Designing an antibody Fv against a Cohnella adhesin

The surface that concerns us belongs to an adhesin from Cohnella, and our sequence may be just one domain of that protein. The patch covered by the binder took in several strands, one side of a helix and a loop near the end of the chain, with a mixture of hydrophobic, polar and charged side chains.

Here is the target sequence: MKISDEAKVILTSALAENDCDCLRVISEAYCCGPELSFELNKRQAHDTATTINGIVVVMDAQTTSKAENITITTNDVGELVMEDAGPSCCS

The binder was an antibody Fv, and it started out as follows: VH: QVQLVQSGSELKKPGASVKVSCKASGYTFTNHDMNWVRQAPGQGLEWMGWIDGGTGKPTYAQGFTGRFVFSLDTSVSTAYLQISSLKAEDTAVYYCARSAFITLTRYGWIYQMDVWGQGTTVTVSS VL: DIQMTQSPSTLSASVGDRVTITCRASQSVYNGLAWYQQKPGKAPKLLIYKASSLQSGVPSRFSGSGSGTEFTLTISSLQPDDFATYYCQQSLYTPWTFGQGTKLEIK

Here is the predicted structure of the unmutated complex.
């Protein structure tokens, strides 16, 4: 999993303003299998966290392997986007 | 605590203009979008669009791209809705509502309007 | 635009009843679905976000379920304070759209 320098700036600001300190990775079941999403959140005592480009990311064993192909970056207008190399058959 | 306080009710004649204010407190104004939502008497909720608190760039829903103007004054953490050439069908309660970014997905951000202003009643009658 | 259709439009119930309100989207909105409560003369209040997540300060008798195109708001034991109009809203694809509302009335 990667976070671009541009995304880091936006995420750091968003985390501070929402009184949050991490991105929590959530795995949700869809027709082709699990898809990942990222929620602004607060760390819990039992969380397993890693730091990616200065951003604390909370993952569990289920989400860690699935996140390896994901990049959080910005598009041409400076909005956060998630790039995932994996296909989605529901789209 | 996060709070949105709107200006008071307005009674207007057709053809006039109105400017509704929405003053924010308890958060960094420039980090969120401000939404405008209309509710005509006895009707449901209708999203009018939003304005980016950081850039001041408005986005209007279809049907709100003419007489409706969103603006900001970031120095006083206030969003504005201006309606020109008022018509009787503009009679409604107008709400401001802050969006919170909650989840990034491969299909986009999921937003929620977590804090709402109390509403401003605009009445347009001859 | 994504059309959101609620059913029923009006529901009569008694204190203590279990109430279920359904919302259907014209295309998948995944879990980008919120529920609001509105009382007469008041602003809408966020109850549920992300289809099933309870907003802070909302009583646990409220719950949400569903994903994709079909969603449900449930009140497990209706209280006097719960008589209101309820709206679903999708928040994934602009323009964001609301259901037409469900008015919950005292039987």
């Amino acid at each position: 999993m990667k976070i671009s320098d541009e995304a880091k700036v936006i995420l750091t600001s968003a985390l501070a303003e929402n009184d949050c300190d991490c991105l929590r990775v959530i795995s949700e079941a869809y027709c082709c299998g699990p898809e990942l999403s990222f929620e602004l959140n607060k760390r819990q005592a039992h969380d397993t966290a890693t730091t990616i480009n200065g951003i604390v990311v909370v993952m569990d064993a289920q989400t860690t392997s699935k996140a390896e192909n994901i990049t959080i970056t910005t598009n041409d207008v400076g909005e956060l986007v998630m790039e995932d190399a994996g296909p989605s058959c529901c789209s | 605590q996060v709070q949105l306080v709107q200006s008071g009710s307005e009674l207007k004649k057709p053809g006039a203009s109105v400017k509704v204010s929405c003053k924010a407190s308890g958060y960094t104004f420039t980090n969120h979008d401000m939404n405008w939502v209309r509710q005509a008497p006895g009707q449901g909720l209708e999203w009018m669009g939003w304005i980016d608190g950081g850039t001041g760039k408005p986005t209007y829903a279809q049907g709100f791209t003419g007489r409706f103007v969103f603006s900001l004054d970031t120095s006083v953490s206030t969003a504005y809705l201006q309606i020109s050439s008022l018509k009787a069908e503009d009679t409604a309660v107008y709400y401001c509502a802050r969006s919170a970014f909650i989840t990034l997905t491969r299909y986009g951000w999921i937003y929620q309007m977590d804090v709402w202003g109390q509403g401003t009643t605009v009445t347009v009658s001859s | 635009d994504i059309q959101m259709t609620q059913s029923p439009s009006t529901l009569s119930a008694s204190v203590g009843d279990r109430v279920t309100i359904t919302c259907r989207a014209s295309q998948s909105v995944y879990n980008g679905l919120a529920w609001y409560q509105q009382k007469p003369g008041k602003a809408p209040k966020l109850l549920i976000y992300k289809a099933s997540s309870l907003q802070s300060g909302v009583p646990s008798r409220f719950s949400g379920s569903g994903s994709g195109t079909e969603f449900t708001l449930t009140i497990s034991s209706l209280q006097p304070d719960d008589f209101a109009t309820y709206y679903c809203q999708q928040s994934l694809y602009t323009p964001w759209t609301f259901g037409q509302g469900t008015k919950l009335e005292i039987k």

I will mark heavy-chain residues with H: and light-chain residues with L:, so anything without a prefix belongs to the target. Numbers run sequentially along each chain and follow no antibody scheme. Nothing here was measured: the structures were predicted, and every statement about binding was inferred from them. A script picked the changes and made each design from the best one so far, which I will call the current lead. At the outset, the modelling could not place the antibody on the target with any confidence.

We begin with L:T94G, in CDR-L3. Under this change, the predicted affinity did not move appreciably. Glycine removed a small hydroxyl-bearing side chain and allowed the backbone more freedom, but the binder had no reliable placement before or after, so there were no contacts to compare. The starting design remained the current lead.

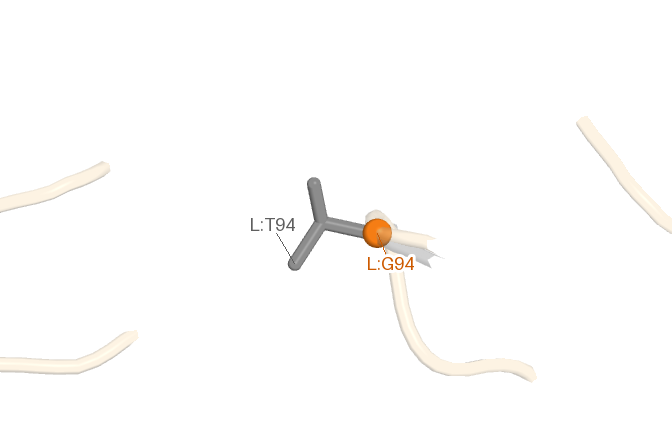
The site of L:T94G, with the old binder laid onto the new pose, the old side chain in gray and the new residue in orange; target residues are blue in the close-ups, though none is near enough to be drawn here. Each close-up shows one of several predicted models, with close polar atoms joined by dashes; the text counts only contacts that most of the models share.

The next design carried L:Y49M, in the light-chain framework. Judged against the current lead, it conferred essentially no change in predicted binding. An aromatic ring gave way to a flexible, nonpolar side chain, and the binder's position stayed just as uncertain. The tyrosine was kept.

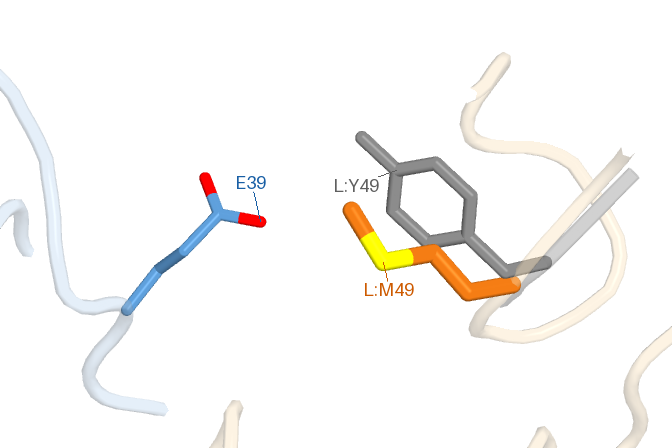
The change L:Y49M, shown with target residue E39.

Then came H:L104D, in CDR-H3. After this change, the computed affinity for the target was lower. Trading a hydrophobic side chain for a short acidic one would be costly if the position faced a nonpolar surface, but without a trustworthy pose for either version, that was only a guess. The change was dropped.

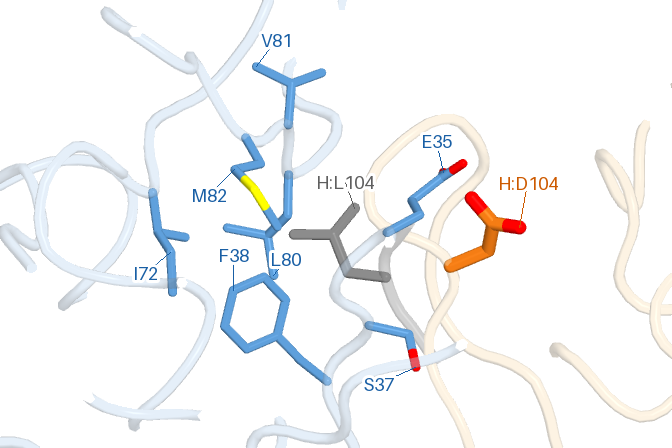
The change H:L104D among target residues E35, S37, F38, I72, L80, V81 and M82.

The following design altered neighbouring CDR-H3 positions, H:T103F/H:L104M. With this pair introduced, the modelled affinity fell. The loop had received a bulky ring and a longer, unbranched side chain together, and the complex was again poorly defined, so I cannot say which was responsible. The starting design stayed in front.

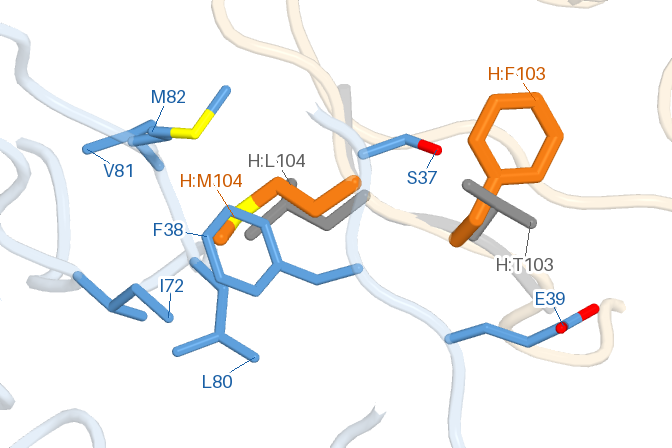
The pair H:T103F/H:L104M with target residues S37, F38, E39, I72, L80, V81 and M82.

Next was H:T103A on its own. Its effect on predicted binding was favorable. Where the threonine version had no settled position, the alanine version docked in a definite way, with H:A103 just grazing F38 and E39 on a target strand. Such light contact is unlikely to supply much binding energy. My inference is that a smaller side chain let the loop lie close against the strand. This design became the current lead.

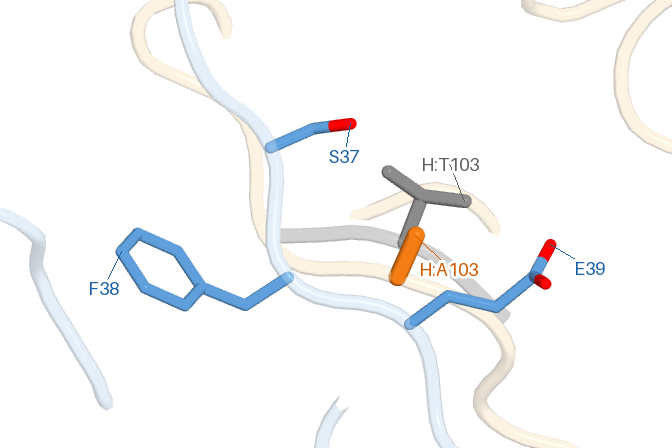
The change H:T103A beside target residues S37, F38 and E39.

On that background came H:L104M alone. Under this change, the predicted affinity moved downward. In the current lead, H:L104 made a backbone-to-backbone hydrogen bond with F38 and rested its side chain against I72, L80, V81 and M82. With methionine, the binder could no longer be placed reliably. That hydrophobic patch offered a reason for the earlier aspartate result, but methionine is hydrophobic too, so shape probably mattered as well. Leucine is compact and branched, and has less freedom to lose on binding. It stayed.

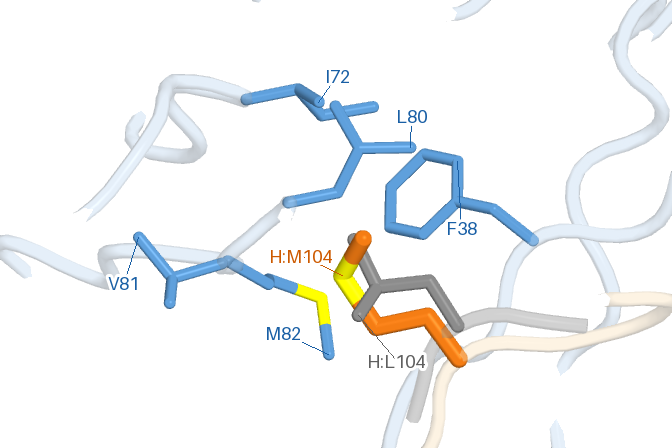
The change H:L104M with target residues F38, I72, L80, V81 and M82.

The next design combined H:L104M/L:Y49D. Judged against the current lead, it conferred greatly diminished binding in the prediction. Once more the defined pose disappeared, and with it any evidence of the packing and backbone bond that H:L104 had made. L:Y49 had lightly brushed E39, so an aspartate there may have added repulsion between like charges. That would fit a larger loss than methionine caused alone, although no dependable structure showed it. Neither change was retained.

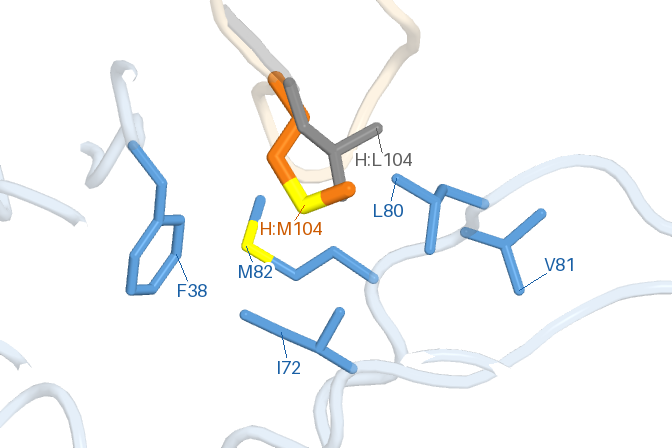
The H:L104M site in this paired design, with target residues F38, I72, L80, V81 and M82.

We turn to H:I102V/L:Y30F, in CDR-H3 and CDR-L1. After these changes, the computed affinity was higher. The binder's L:Y30 had leaned against the target's own Y30. Without its hydroxyl, the ring kept that contact and also reached E28 and E35, while nearby L:S28 gained a hydrogen bond to target Y30. In the heavy chain, H:I102 had made a backbone hydrogen bond with L40, whereas H:V102 only skimmed E39. The visible gains therefore lay in the light chain, perhaps because the less polar ring could settle differently, but neither change was tested alone. Both went into the new current lead.

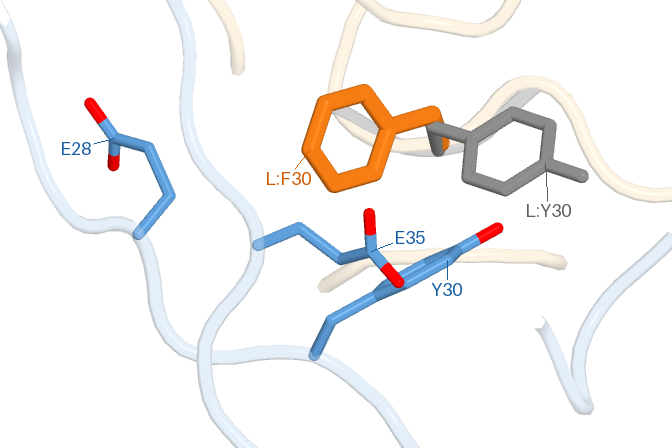
The change L:Y30F with target residues E28, Y30 and E35, the old binder laid onto the new pose.

The next change was H:R106D, in CDR-H3. With it introduced, the predicted affinity fell sharply. The arginine had formed salt bridges with E35 and D84, hydrogen-bonded to the backbone of G86 and P87, and lain against M82, D84 and S88. The aspartate merely contacted P34. A short, negative side chain could neither reach as far nor complement those acids, which probably explains the loss. L:F30 also lost its contact with E35. H:V102 regained the backbone bond to L40 and H:T105 met S37, but these did not compensate, and the arginine was kept.

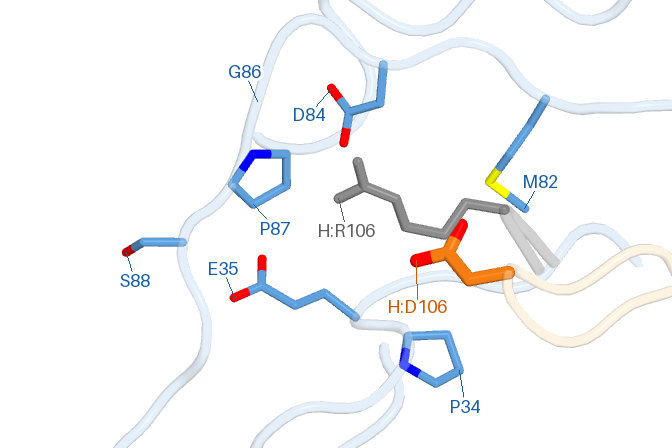
The change H:R106D among target residues P34, E35, M82, D84, G86, P87 and S88.

Then came H:N31T/H:Y107K, in CDR-H1 and CDR-H3. The effect of this pair on modelled binding was detrimental. H:T31 still lay against E17, as the asparagine had, and H:K107 still lay against Y30, as the tyrosine had. Elsewhere, L:S28 lost its hydrogen bond to Y30 and L:F30 lost E35, while the H:V102 bond to L40 and the H:T105 contact with S37 appeared again. Lysine may have been a poor substitute for a flat ring beside target Y30, though the threonine could share the blame. The current lead was unchanged.

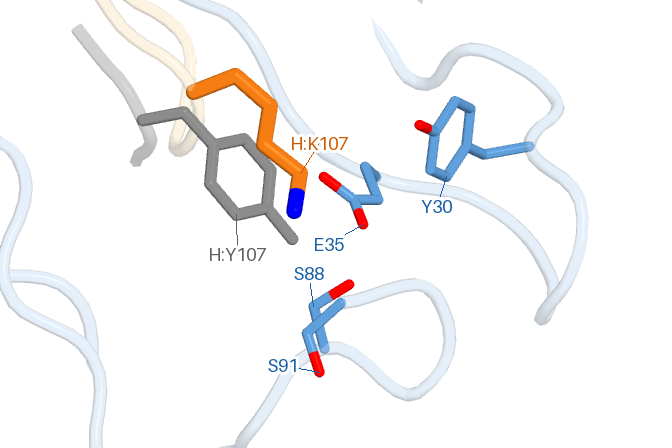
The change H:Y107K with target residues Y30, E35, S88 and S91.

The following design carried H:A100N/L:S53N, in CDR-H3 and CDR-L2. Under these changes, the expected affinity moved upward. Neither original residue had touched the target consistently. Now H:N100 hydrogen-bonded to N18 on the helix, and L:N53 to E39 on the strand, presumably because the amides could reach polar partners that the shorter side chains could not. Around them, H:V102 recovered its backbone bond to L40, H:A103 settled against E39 and H:W109 met E79, although H:R106 let go of D84. The credit belongs to the pair, and this design became the current lead.

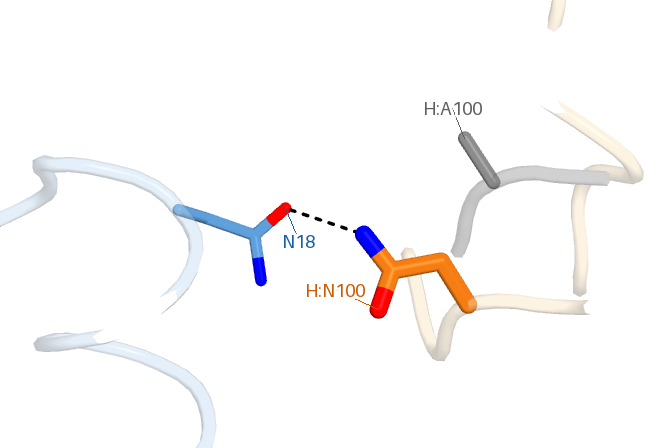
The change H:A100N beside target residue N18.

Next was H:H32N/H:A103I, in CDR-H1 and CDR-H3. Judged against the current lead, it conferred much weaker predicted binding. H:H32 had hydrogen-bonded to E17, and the asparagine made no lasting contact. The isoleucine touched more of the strand than alanine had, spanning S37, F38 and E39. Yet H:V102 lost its backbone bond to L40, H:L104 lost I72 and H:W109 lost E79, even as H:R106 regained its salt bridge with D84. I suspect the extra bulk displaced the loop, which would agree with the poorer showing of threonine and phenylalanine at that position, but this design could not separate its two changes. Both were discarded.

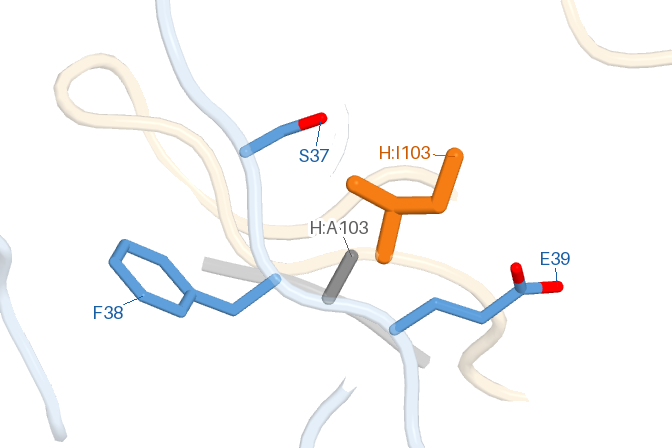
The change H:A103I beside target residues S37, F38 and E39.

The same two loops then received H:H32D/H:F101S. After these changes, the computed affinity was about the same. The aspartate gave up the histidine's hydrogen bond to E17. H:F101 had packed against L40 and L80, while the serine only brushed N18 and L40. The hydrogen bonds from H:N31 to E17 and from H:N100 to N18 also went, and H:W109 exchanged E79 for L40. Apparently the ring and those bonds to the helix were dispensable, or the tryptophan's new contact made up for them. The current lead stood.

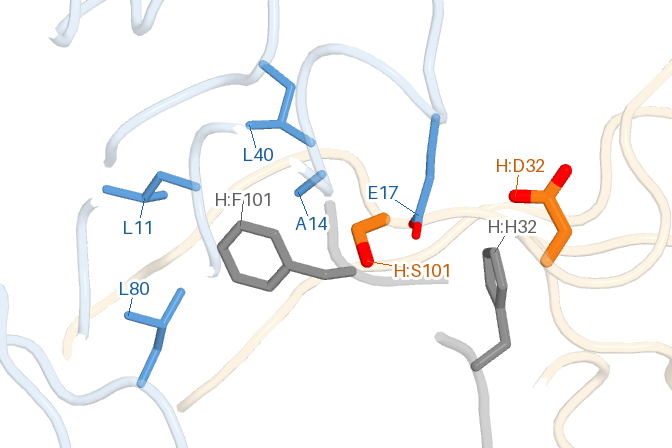
The pair H:H32D/H:F101S with target residues L11, A14, E17, L40 and L80.

Another design made two changes within CDR-H3, H:L104I/H:Y107F. With these introduced, the predicted affinity held roughly steady. The isoleucine kept the backbone bond to F38 and the packing against L80, V81 and M82, losing I72. The phenylalanine stayed against Y30 and E35, but lacked the tyrosine's hydrogen bonds to E35 and S88 and no longer rested on S88. Meanwhile H:R106 gained a hydrogen bond to S88, and H:T105 contacted S37. Keeping a branched hydrophobic side chain and an aromatic ring seemed to be enough, but the pair offered no advantage and was not carried forward.

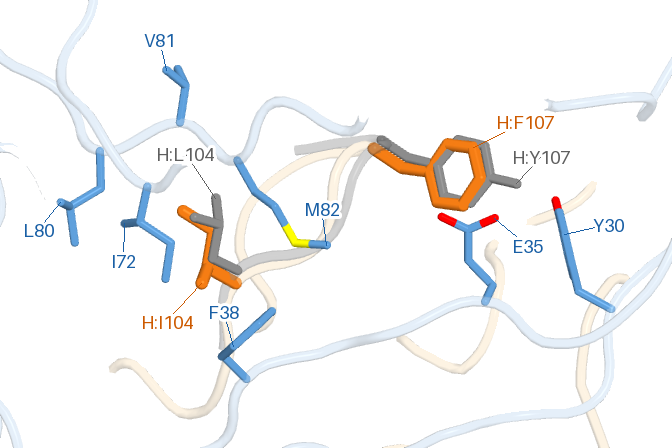
The pair H:L104I/H:Y107F with target residues Y30, E35, F38, I72, L80, V81 and M82.

Then came H:F101R, alone in CDR-H3. Its effect on predicted binding was strongly favorable. The phenylalanine's packing against L40 and L80 gave way to glancing contacts with I10, A14, N18 and L40, and H:W109 gained packing against L11 and L40. The hydrogen bonds from H:N31 and H:H32 to E17, and from H:N100 to N18, were lost. Removing the ring may have made room for the tryptophan, but the serine design had also let it reach L40, with no net gain. The added L11 contact might matter, as might a positive charge near an acidic target, though the arginine showed no salt bridge. The contacts do not fully explain so large an effect. The change was kept.

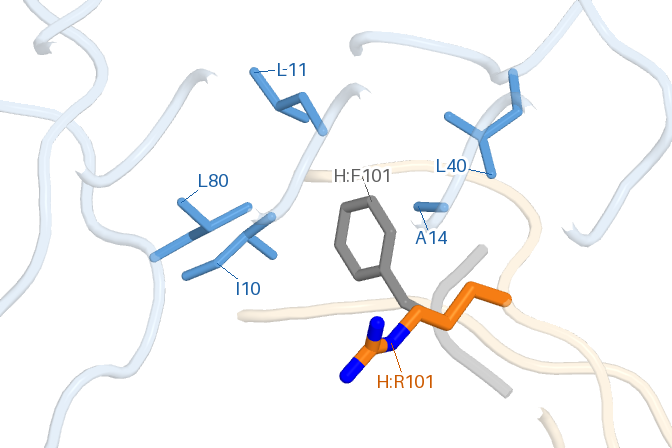
The change H:F101R among target residues I10, L11, A14, L40 and L80.

That design was the best overall, with a confidently modelled interface and predicted binding far above that of the start. It carried H:A100N/H:F101R/H:I102V/H:T103A in the heavy chain and L:Y30F/L:S53N in the light chain.

Here is its sequence: VH: QVQLVQSGSELKKPGASVKVSCKASGYTFTNHDMNWVRQAPGQGLEWMGWIDGGTGKPTYAQGFTGRFVFSLDTSVSTAYLQISSLKAEDTAVYYCARSNRVALTRYGWIYQMDVWGQGTTVTVSS VL: DIQMTQSPSTLSASVGDRVTITCRASQSVFNGLAWYQQKPGKAPKLLIYKASNLQSGVPSRFSGSGSGTEFTLTISSLQPDDFATYYCQQSLYTPWTFGQGTKLEIK

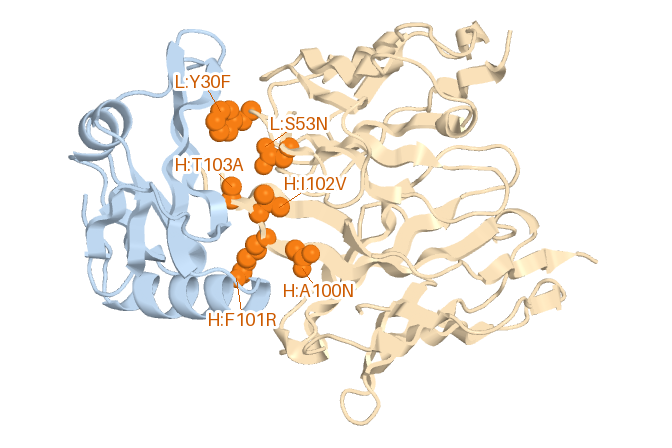
The whole final complex, with the target in pale blue, the binder in pale orange and the side chains that differ from the start as orange spheres.

So what did this target want from a binder? The predictions favored a CDR-H3 lying close along a target strand, with backbone hydrogen bonds from H:V102 to L40 and from H:L104 to F38, and a small alanine between them at H:103. They favored a branched hydrophobic side chain at H:104 for the patch around I72, L80 and M82, and arginine at H:106 for E35 and the loop around G86. Arginine was also preferred at H:101, for less certain reasons, with H:W109 covering L11, L40 and L80. On the evidence of paired changes, they favored aromatic rings at H:107 and L:30 beside target Y30, and asparagines at H:100 and L:53, although only L:N53 kept its hydrogen bond to the end. L:K50, which was never varied, complemented the acidic E28 and E39.

The predictions argued most clearly against aspartate at H:106 and against aspartate or methionine at H:104, and more tentatively against bulk at H:103, lysine at H:107 and an acid at L:49. Hydrogen bonds to the helix could be given up in these models, while the close fit along the strand, the covered hydrophobic patch and the positive charges facing the target's acids appeared to be the features worth preserving.